Designing a minibinder against an outer membrane beta-barrel protein

The target is an outer membrane protein beta-barrel domain-containing protein, and the sequence used here may be one domain of it.

Target sequence: MKKVLFAALMMFSSVGAFAQHAVGSFNLQPKIGVSIANLTDMKDSDPRVGLVAGVEGEYQVSDIFSISAGALYSMQGAKSTVSALGQSATATTKLDYINVPIMANVYVVKGLAVKLGIQPGFKVSSTVKTDLNTSIGSTTGSRDIKAQSVDFSIPVGVSYEYSNFQLDARYNWGLTKVFENGKDKNSVFQITLGYKFDL

The starting binder, a helical miniprotein of 82 residues: DEMSFEEFAQFEREELEAMLARKKEIVRFIAGYIPRLEKAVEKYRKAGDEKELRPTKLILFQAQMNFEQNQEDIGMIEEILN

Backbone model:
Amino acid sequence: MKKVLFAALMMFSSVGAFAQHAVGSFNLQPKIGVSIANLTDMKDSDPRVGLVAGVEGEYQVSDIFSISAGALYSMQGAKSTVSALGQSATATTKLDYINVPIMANVYVVKGLAVKLGIQPGFKVSSTVKTDLNTSIGSTTGSRDIKAQSVDFSIPVGVSYEYSNFQLDARYNWGLTKVFENGKDKNSVFQITLGYKFDL
Amino acid sequence: DEMSFEEFAQFEREELEAMLARKKEIVRFIAGYIPRLEKAVEKYRKAGDEKELRPTKLILFQAQMNFEQNQEDIGMIEEILN
């Protein structure tokens, strides 16, 4: 029994020594996916489902460790539906950013990485769209709203890579207020598909 | 999303007249709805009924936004038609 345990430890250690990408290598990864965004202090809110797309570059620092940075267009915000006096309205808060994730990536086994980083985000647009449903039909209104120009979050994620394709799931933990006079922070789950071009 | 003056100007006159009539109907409906919401907000505020106050204030805000958007659209369409 001790020999089997030693053999298992040696096999596990050998897997951990195998580099996912050559040390010192660089790749560029265009990526696209879905953003499932909400706001933390918005009572009874539903997620806004939107697009995330952009590019990330990755530098392999050691056998299991890489650093990546990217620029991603991210459709964020939230939805809520309210009713009164027999009518209903859905408000969609639309907060679009260019996010710059800077990630530390640890390849725990071949193809599988756990990720943690910092993510400044820069507002591109901030609007509210309102869909009012009445007895005579529905109508839509839209208005620009004030929101903070800079966002800061902590992304935490996992990714699986097969044949240069990457599937990435990450949660963006917003740390800064979205509105100057509010308590809401971004809370964003993202699933992306990318392709790594070795350079 | 908001429609611009140039975007409205791309429609045929018959289409614009139909849109104008529809938007005027919506504005009239919302104009009657807003005072009812305002009365409900004041009632719940005085009673301290936060459970009903918050959603009623939110739909009042949304009704006001829709009223304003349709009024702006009416103004643009009328300018194009006249």

The site lies mostly on the target's strands, across residues 80 to 94 and 130 to 143. It mixes small side chains such as A89, A91, T130 and T139 with the larger hydrophobic V82 and L132, while loops contribute L85 and I136. The binder meets it mainly with helices 2 and 3.

Every structure and result here reflects how a prediction model sees the interface, and none comes from a laboratory. Each mutant is made from, and compared with, the best design so far, called the parent.

What does L58E, in the binder's helix 3, do to the starting design?

Result: It is predicted to impair binding. L58 rests against target V82, and with glutamate there the model cannot place the binder reliably. A charged group is probably a poor partner for valine's nonpolar surface. Leucine stays.

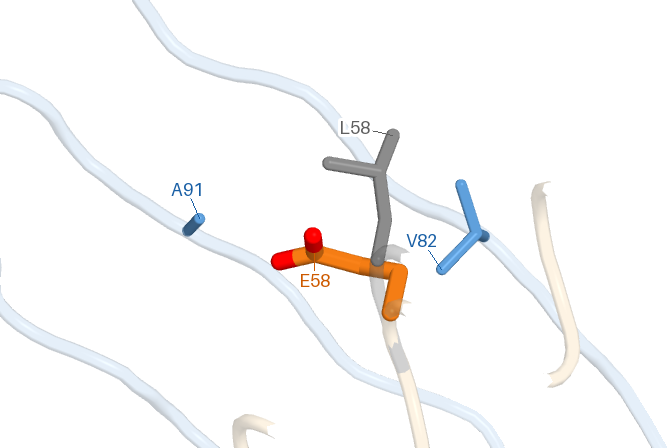
L58E beside target V82 and A91, with the old side chain gray, the new one orange and target residues blue. These views use one predicted model apiece and draw its polar contacts as dashes; a bond that most other predictions lack is treated as absent in the text.

How do Y33I, F61Y and M65E fare together?

Result: The mutant ranks worse and is set aside. In the parent, Y33 on helix 2 hydrogen-bonds to the backbone of target A84 and lies against L85 and Q87. On helix 3, F61 grazes target R143, and M65 contacts target V128, S142 and R143. The mutant's placement is uncertain. Losing the tyrosine hydroxyl or methionine's nonpolar surface could each matter.

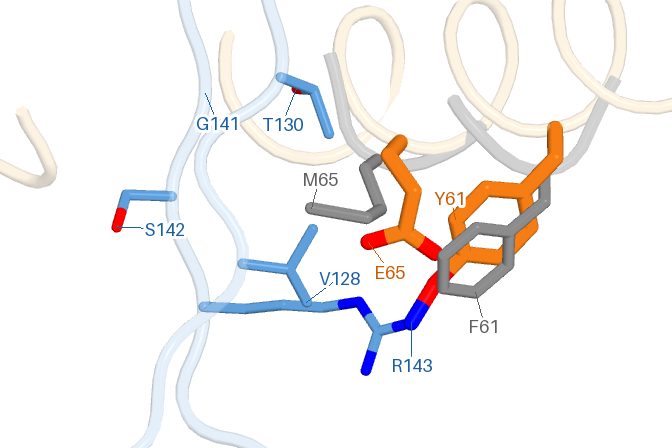
M65E and F61Y with target V128, T130, G141, S142 and R143.

What happens with I26Q, F29M and I59Q?

Result: By the model, this mutant is far less likely to bind, so the parent stands. On helix 2, I26 contacts target T139, and F29 covers target Q87, T134 and I136. On helix 3, I59 sits among target residues including A84, A89 and L132. No dependable complex emerges once all three change, perhaps because so much nonpolar surface is altered at once.

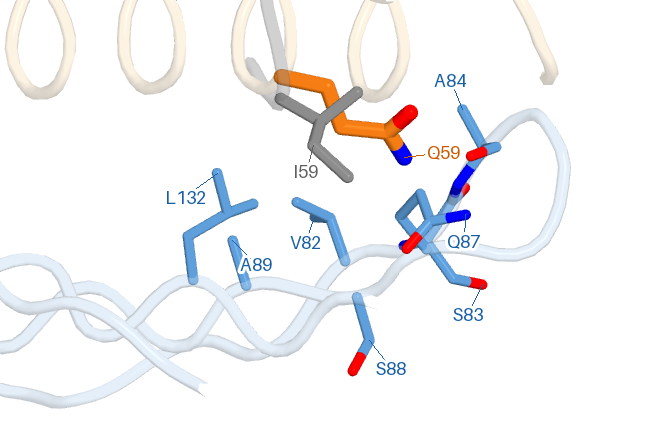
I59Q, laid onto the parent's pose, near target A84, S88, A89 and L132.

Where does the combination R22M, R54K and I59A rank?

Result: It ranks far worse and is dropped. The parent's R22, on helix 2, hydrogen-bonds to the backbone of target I136, while R54, on helix 3, only brushes target K43. Alanine removes most of the side chain that I59 presents to the strands. The model settles on no clear binding arrangement, so the contacts cannot show which change is responsible.

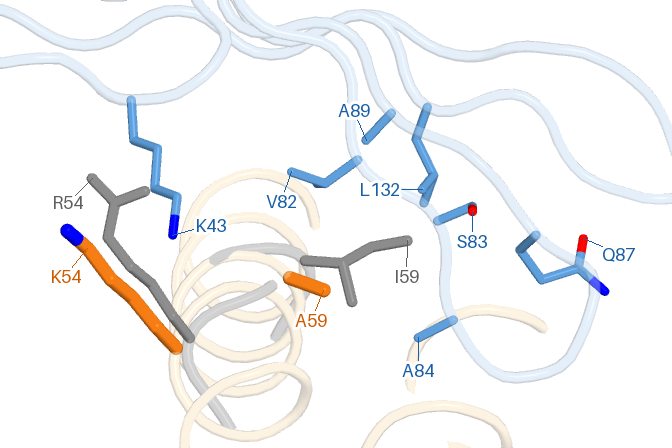
I59A and R54K, laid onto the parent's pose, near target K43, A84, A89 and L132.

What is the effect of E25Y, on helix 2?

Result: Predicted binding is impaired, and the change is not kept. E25 makes only glancing contact with target I136, yet the tyrosine mutant cannot be positioned with confidence. The contacts do not explain this.

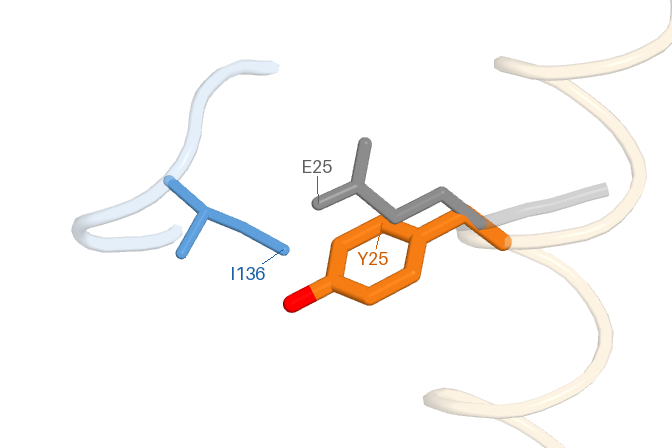
E25Y next to target I136.

How does Q62I, on helix 3, compare with the parent?

Result: It is predicted to improve binding greatly. Q62 lies against target A89 and T130, and isoleucine keeps both while adding A91. These residues all offer methyl groups, which probably suit a branched hydrocarbon better than a polar amide. Target T130 also gains a contact from binder M65 and a hydrogen bond from binder N66, although binder R54 now sits near the similarly charged target K43. The Q62I mutant becomes the parent.

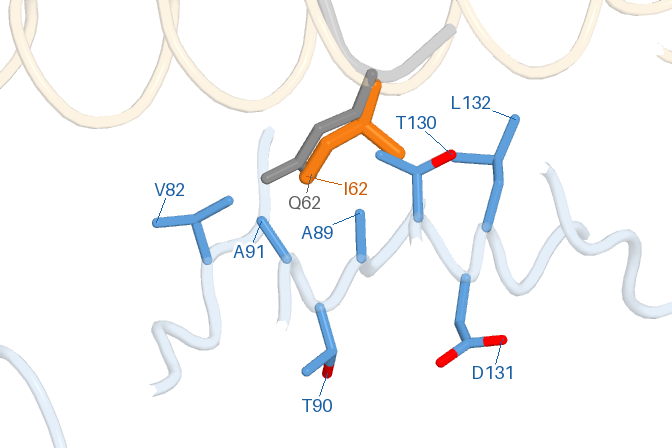
Q62I among target A89, T90, A91, T130 and L132.

What follows from adding F29Y, T56F and L58W?

Result: The mutant ranks far worse and is discarded. Y29 trades packing against target Q87 for a hydrogen bond to it. On helix 3, F56 contacts target A84 and L85, where threonine only skimmed A84, and W58 extends from target V82 to A91. Binder I59 shifts from target S83 and S88 toward Q87. The added bulk may disturb the fit despite the new contacts.

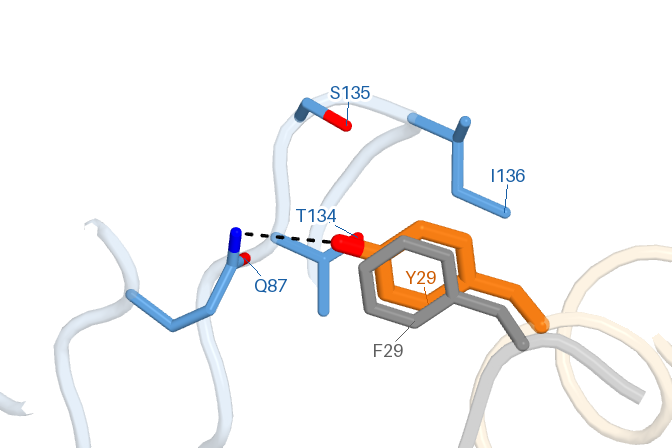
F29Y with target Q87, T134, S135 and I136.

And if F29Y comes with L58G and E72D?

Result: This combination is predicted to impair binding, and the parent is retained. Y29 keeps the phenylalanine's contacts and adds a hydrogen bond to target Q87. G58 hardly reaches target V82, and the shorter D72, on helix 3, loses the salt bridge E72 makes with target R143. Glycine could cost both packing and helix stability, but its effect is not isolated.

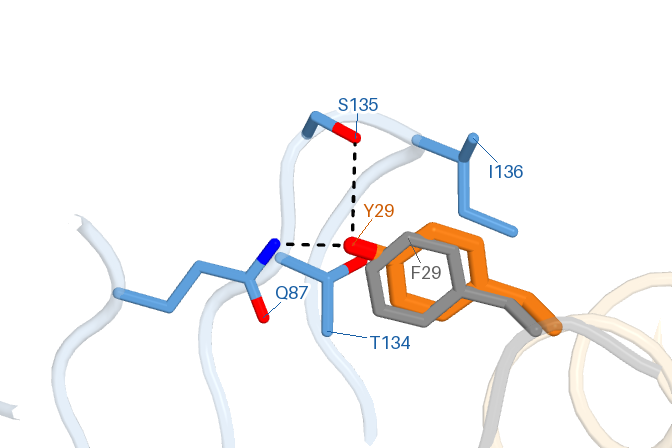
F29Y beside target Q87, T134, S135 and I136.

How does the model judge E25I, L37W and E72A?

Result: It finds the mutant less likely to bind, so none is kept. Position 25 loosens its contact with target I136, and A72 cannot pair with target R143. On helix 2, W37 keeps leucine's contact with target L85, adds Q87 and hydrogen-bonds to the A84 backbone. Binder Y33 gives up that backbone bond for bonds to target L85 and Q87, suggesting that tryptophan displaces it. Any of the three changes could contribute.

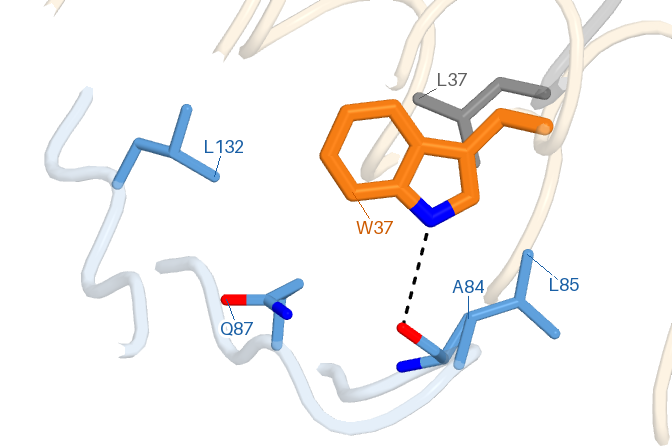
L37W near target A84, L85, Q87 and L132.

What do F29I, T56A and N66W do together?

Result: They are predicted to impair binding severely and are dropped. The parent's N66, on helix 3, hydrogen-bonds to target T130 and the backbone of T139 and G141. Its compact amide can both donate and accept hydrogen bonds, which tryptophan is unlikely to reproduce. However, the F29 ring and the threonine near target A84 are also gone, and there is no reliable mutant complex to inspect.

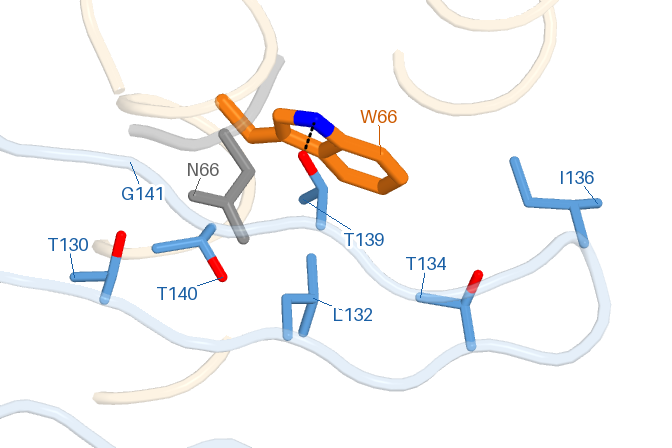
N66W with target T130, T139, T140 and G141.

What about F29L alone?

Result: It ranks worse. Phenylalanine spans target Q87, T134 and I136, whereas leucine holds only I136. Nearby, binder Y33 loses its bond to target A84 and its contact with L85, and gains elsewhere do not appear to compensate. The broad ring probably helps seat this part of helix 2, and F29 stays.

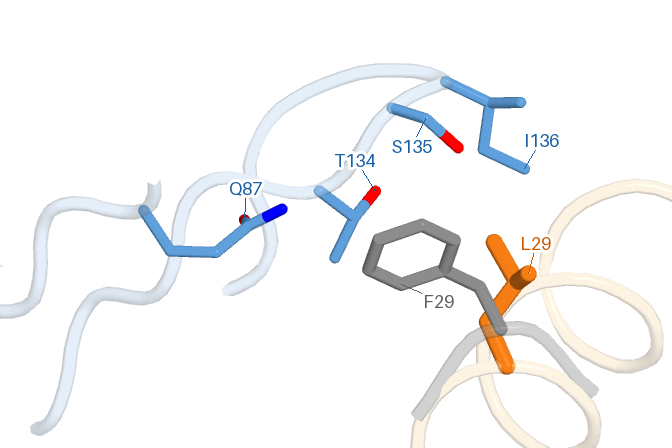
F29L facing target Q87, T134, S135 and I136.

What does reversing a charge with E25R do?

Result: The mutant ranks about the same, leaving the parent in place. Arginine has less contact with target I136 than glutamate does, and binder R22 loses its hydrogen bond to that residue's backbone. Neither interaction seems to count for much here.

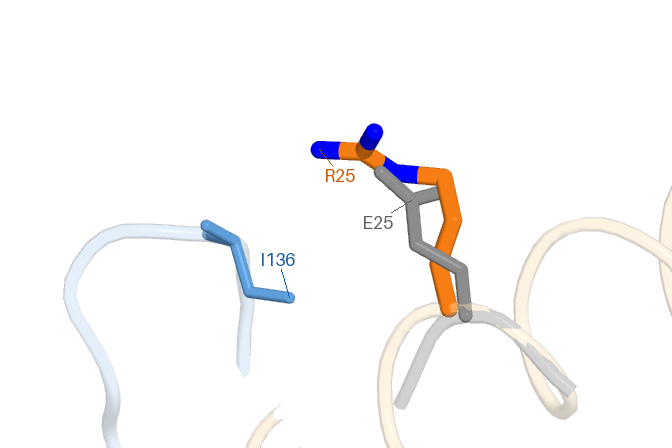
E25R beside target I136.

How does R22M fare by itself?

Result: Predicted binding is essentially unchanged, and R22 is retained. The methionine side chain cannot donate arginine's hydrogen bond to the backbone of target I136 and merely grazes that residue. This again suggests that the bond is dispensable in this parent.

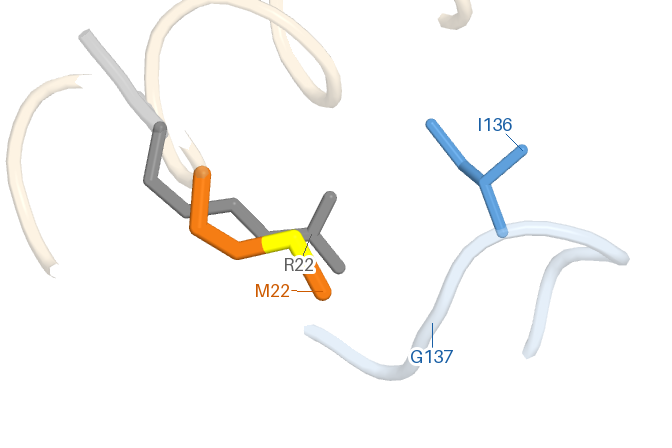
R22M near target I136 and G137.

Where does E72Y rank?

Result: It is about level with the parent and is not adopted. The salt bridge to target R143 disappears, and tyrosine finds no lasting contact. Exposed salt bridges often contribute little because water competes for both charges. The earlier setbacks involving E72D and E72A may therefore owe more to their accompanying changes.

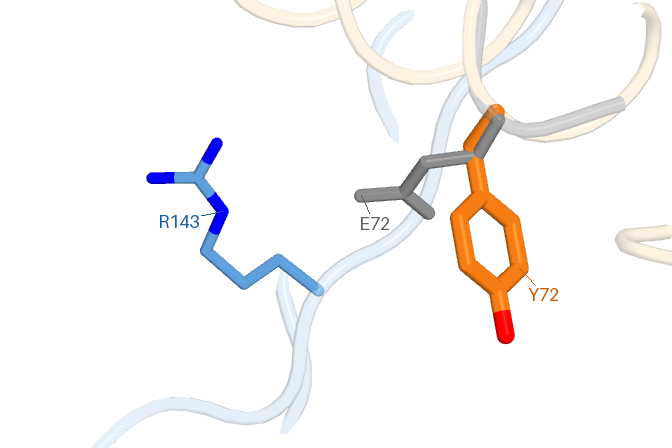
E72Y with target R143.

What happens when Q69E puts an acid in place of an amide on helix 3?

Result: The model rates the mutant less likely to bind, so Q69 stays. Glutamate keeps the contact with target G141 and adds a hydrogen bond to the S142 backbone. Meanwhile, binder N66 exchanges a backbone bond with target T139 for one with T140. That rearrangement, or the cost of partly burying a charge, may outweigh the new bond.

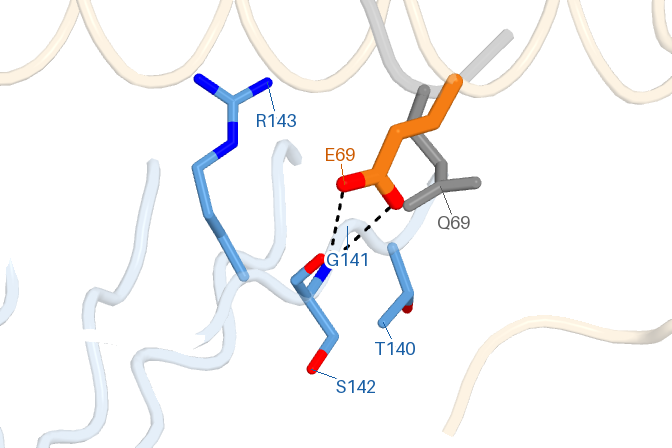
Q69E alongside target T140, G141, S142 and R143.

What is the combined effect of E2N, I26M and I59A?

Result: They are predicted to improve binding. In the binder's opening loop, N2 hydrogen-bonds to the backbone of target S142, which glutamate scarcely reached. M26 keeps target T139 and extends to I136 and G137. A59 gives up most of isoleucine's packing, while binder Y33 gains target L132. The gains plausibly offset the loss, though no single change can be credited. I59A also appeared in a much poorer mutant, so its context evidently matters. All three changes join Q62I in the new parent.

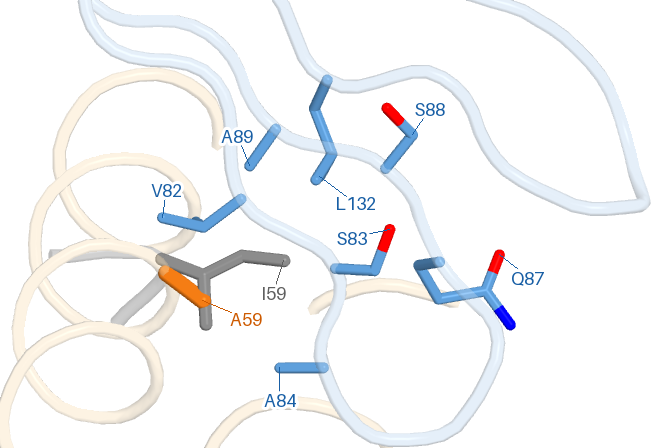
I59A near target V82, A84, A89 and L132.

How do L37F, I62T and N66G compare with this parent?

Result: The mutant ranks far worse and is set aside. F37 contacts target A84 as well as L85. T62 keeps target A89 and T130 and reaches L132, but loses T90 and A91. G66 loses the hydrogen bonds to target T130, T139 and G141. Weakening two neighbouring contact points on helix 3 is a likely cause, though their shares are unknown.

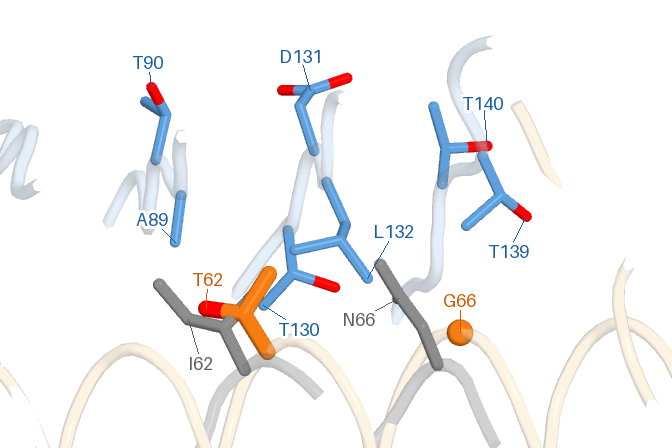
I62T and N66G with target A89, T90, T130, L132 and T139.

What comes of E25R, F29V and I62M?

Result: Binding is far less likely, by the model, and the parent stands. R25 eases away from target I136, and V29 loses target Q87. M62 keeps all of isoleucine's partners and adds target V82, while binder Y33 loses target L132. Removing the ring at 29 fits the F29L result, but methionine's flexibility could also carry a cost.

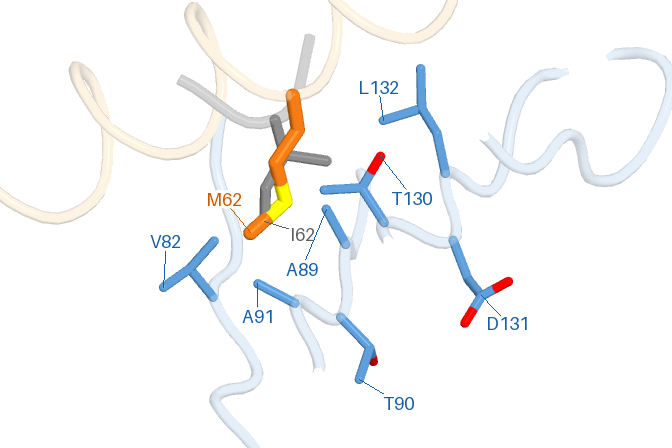
I62M among target V82, A89, T90, A91 and T130.

The best design overall carries E2N, I26M, I59A and Q62I. It ranks far better than the start, and its interface is predicted with confidence.

Final sequence: DNMSFEEFAQFEREELEAMLARKKEMVRFIAGYIPRLEKAVEKYRKAGDEKELRPTKLALFIAQMNFEQNQEDIGMIEEILN

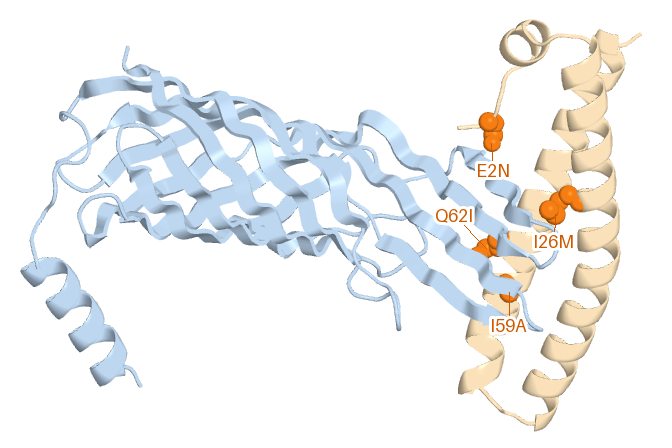
The final complex, with the target pale blue, the binder pale orange and side chains that differ from the start as orange spheres.

Against this target, the predictions most clearly favor a branched hydrophobic side chain, isoleucine, at binder position 62, over target A89, A91 and T130. Single changes also support phenylalanine at 29 across target Q87, T134 and I136, leucine at 58 against target V82, and neutral glutamine at 69 beside target G141.

Evidence from grouped changes is less certain. It favors asparagine at binder position 66 for hydrogen bonds to the strands, and tyrosine at 33 with leucine at 37 around target L85. Binder N2, M26 and A59 are supported only as a set, while the polar contacts of binder R22 and E72 appear optional.

The predictions argue against glutamate at binder positions 58 and 69, tyrosine at 25, a smaller aliphatic residue at 29, and several added aromatics at once. They favor side chains that fit the local surface, since an extra contact or hydrogen bond often accompanies a worse rank.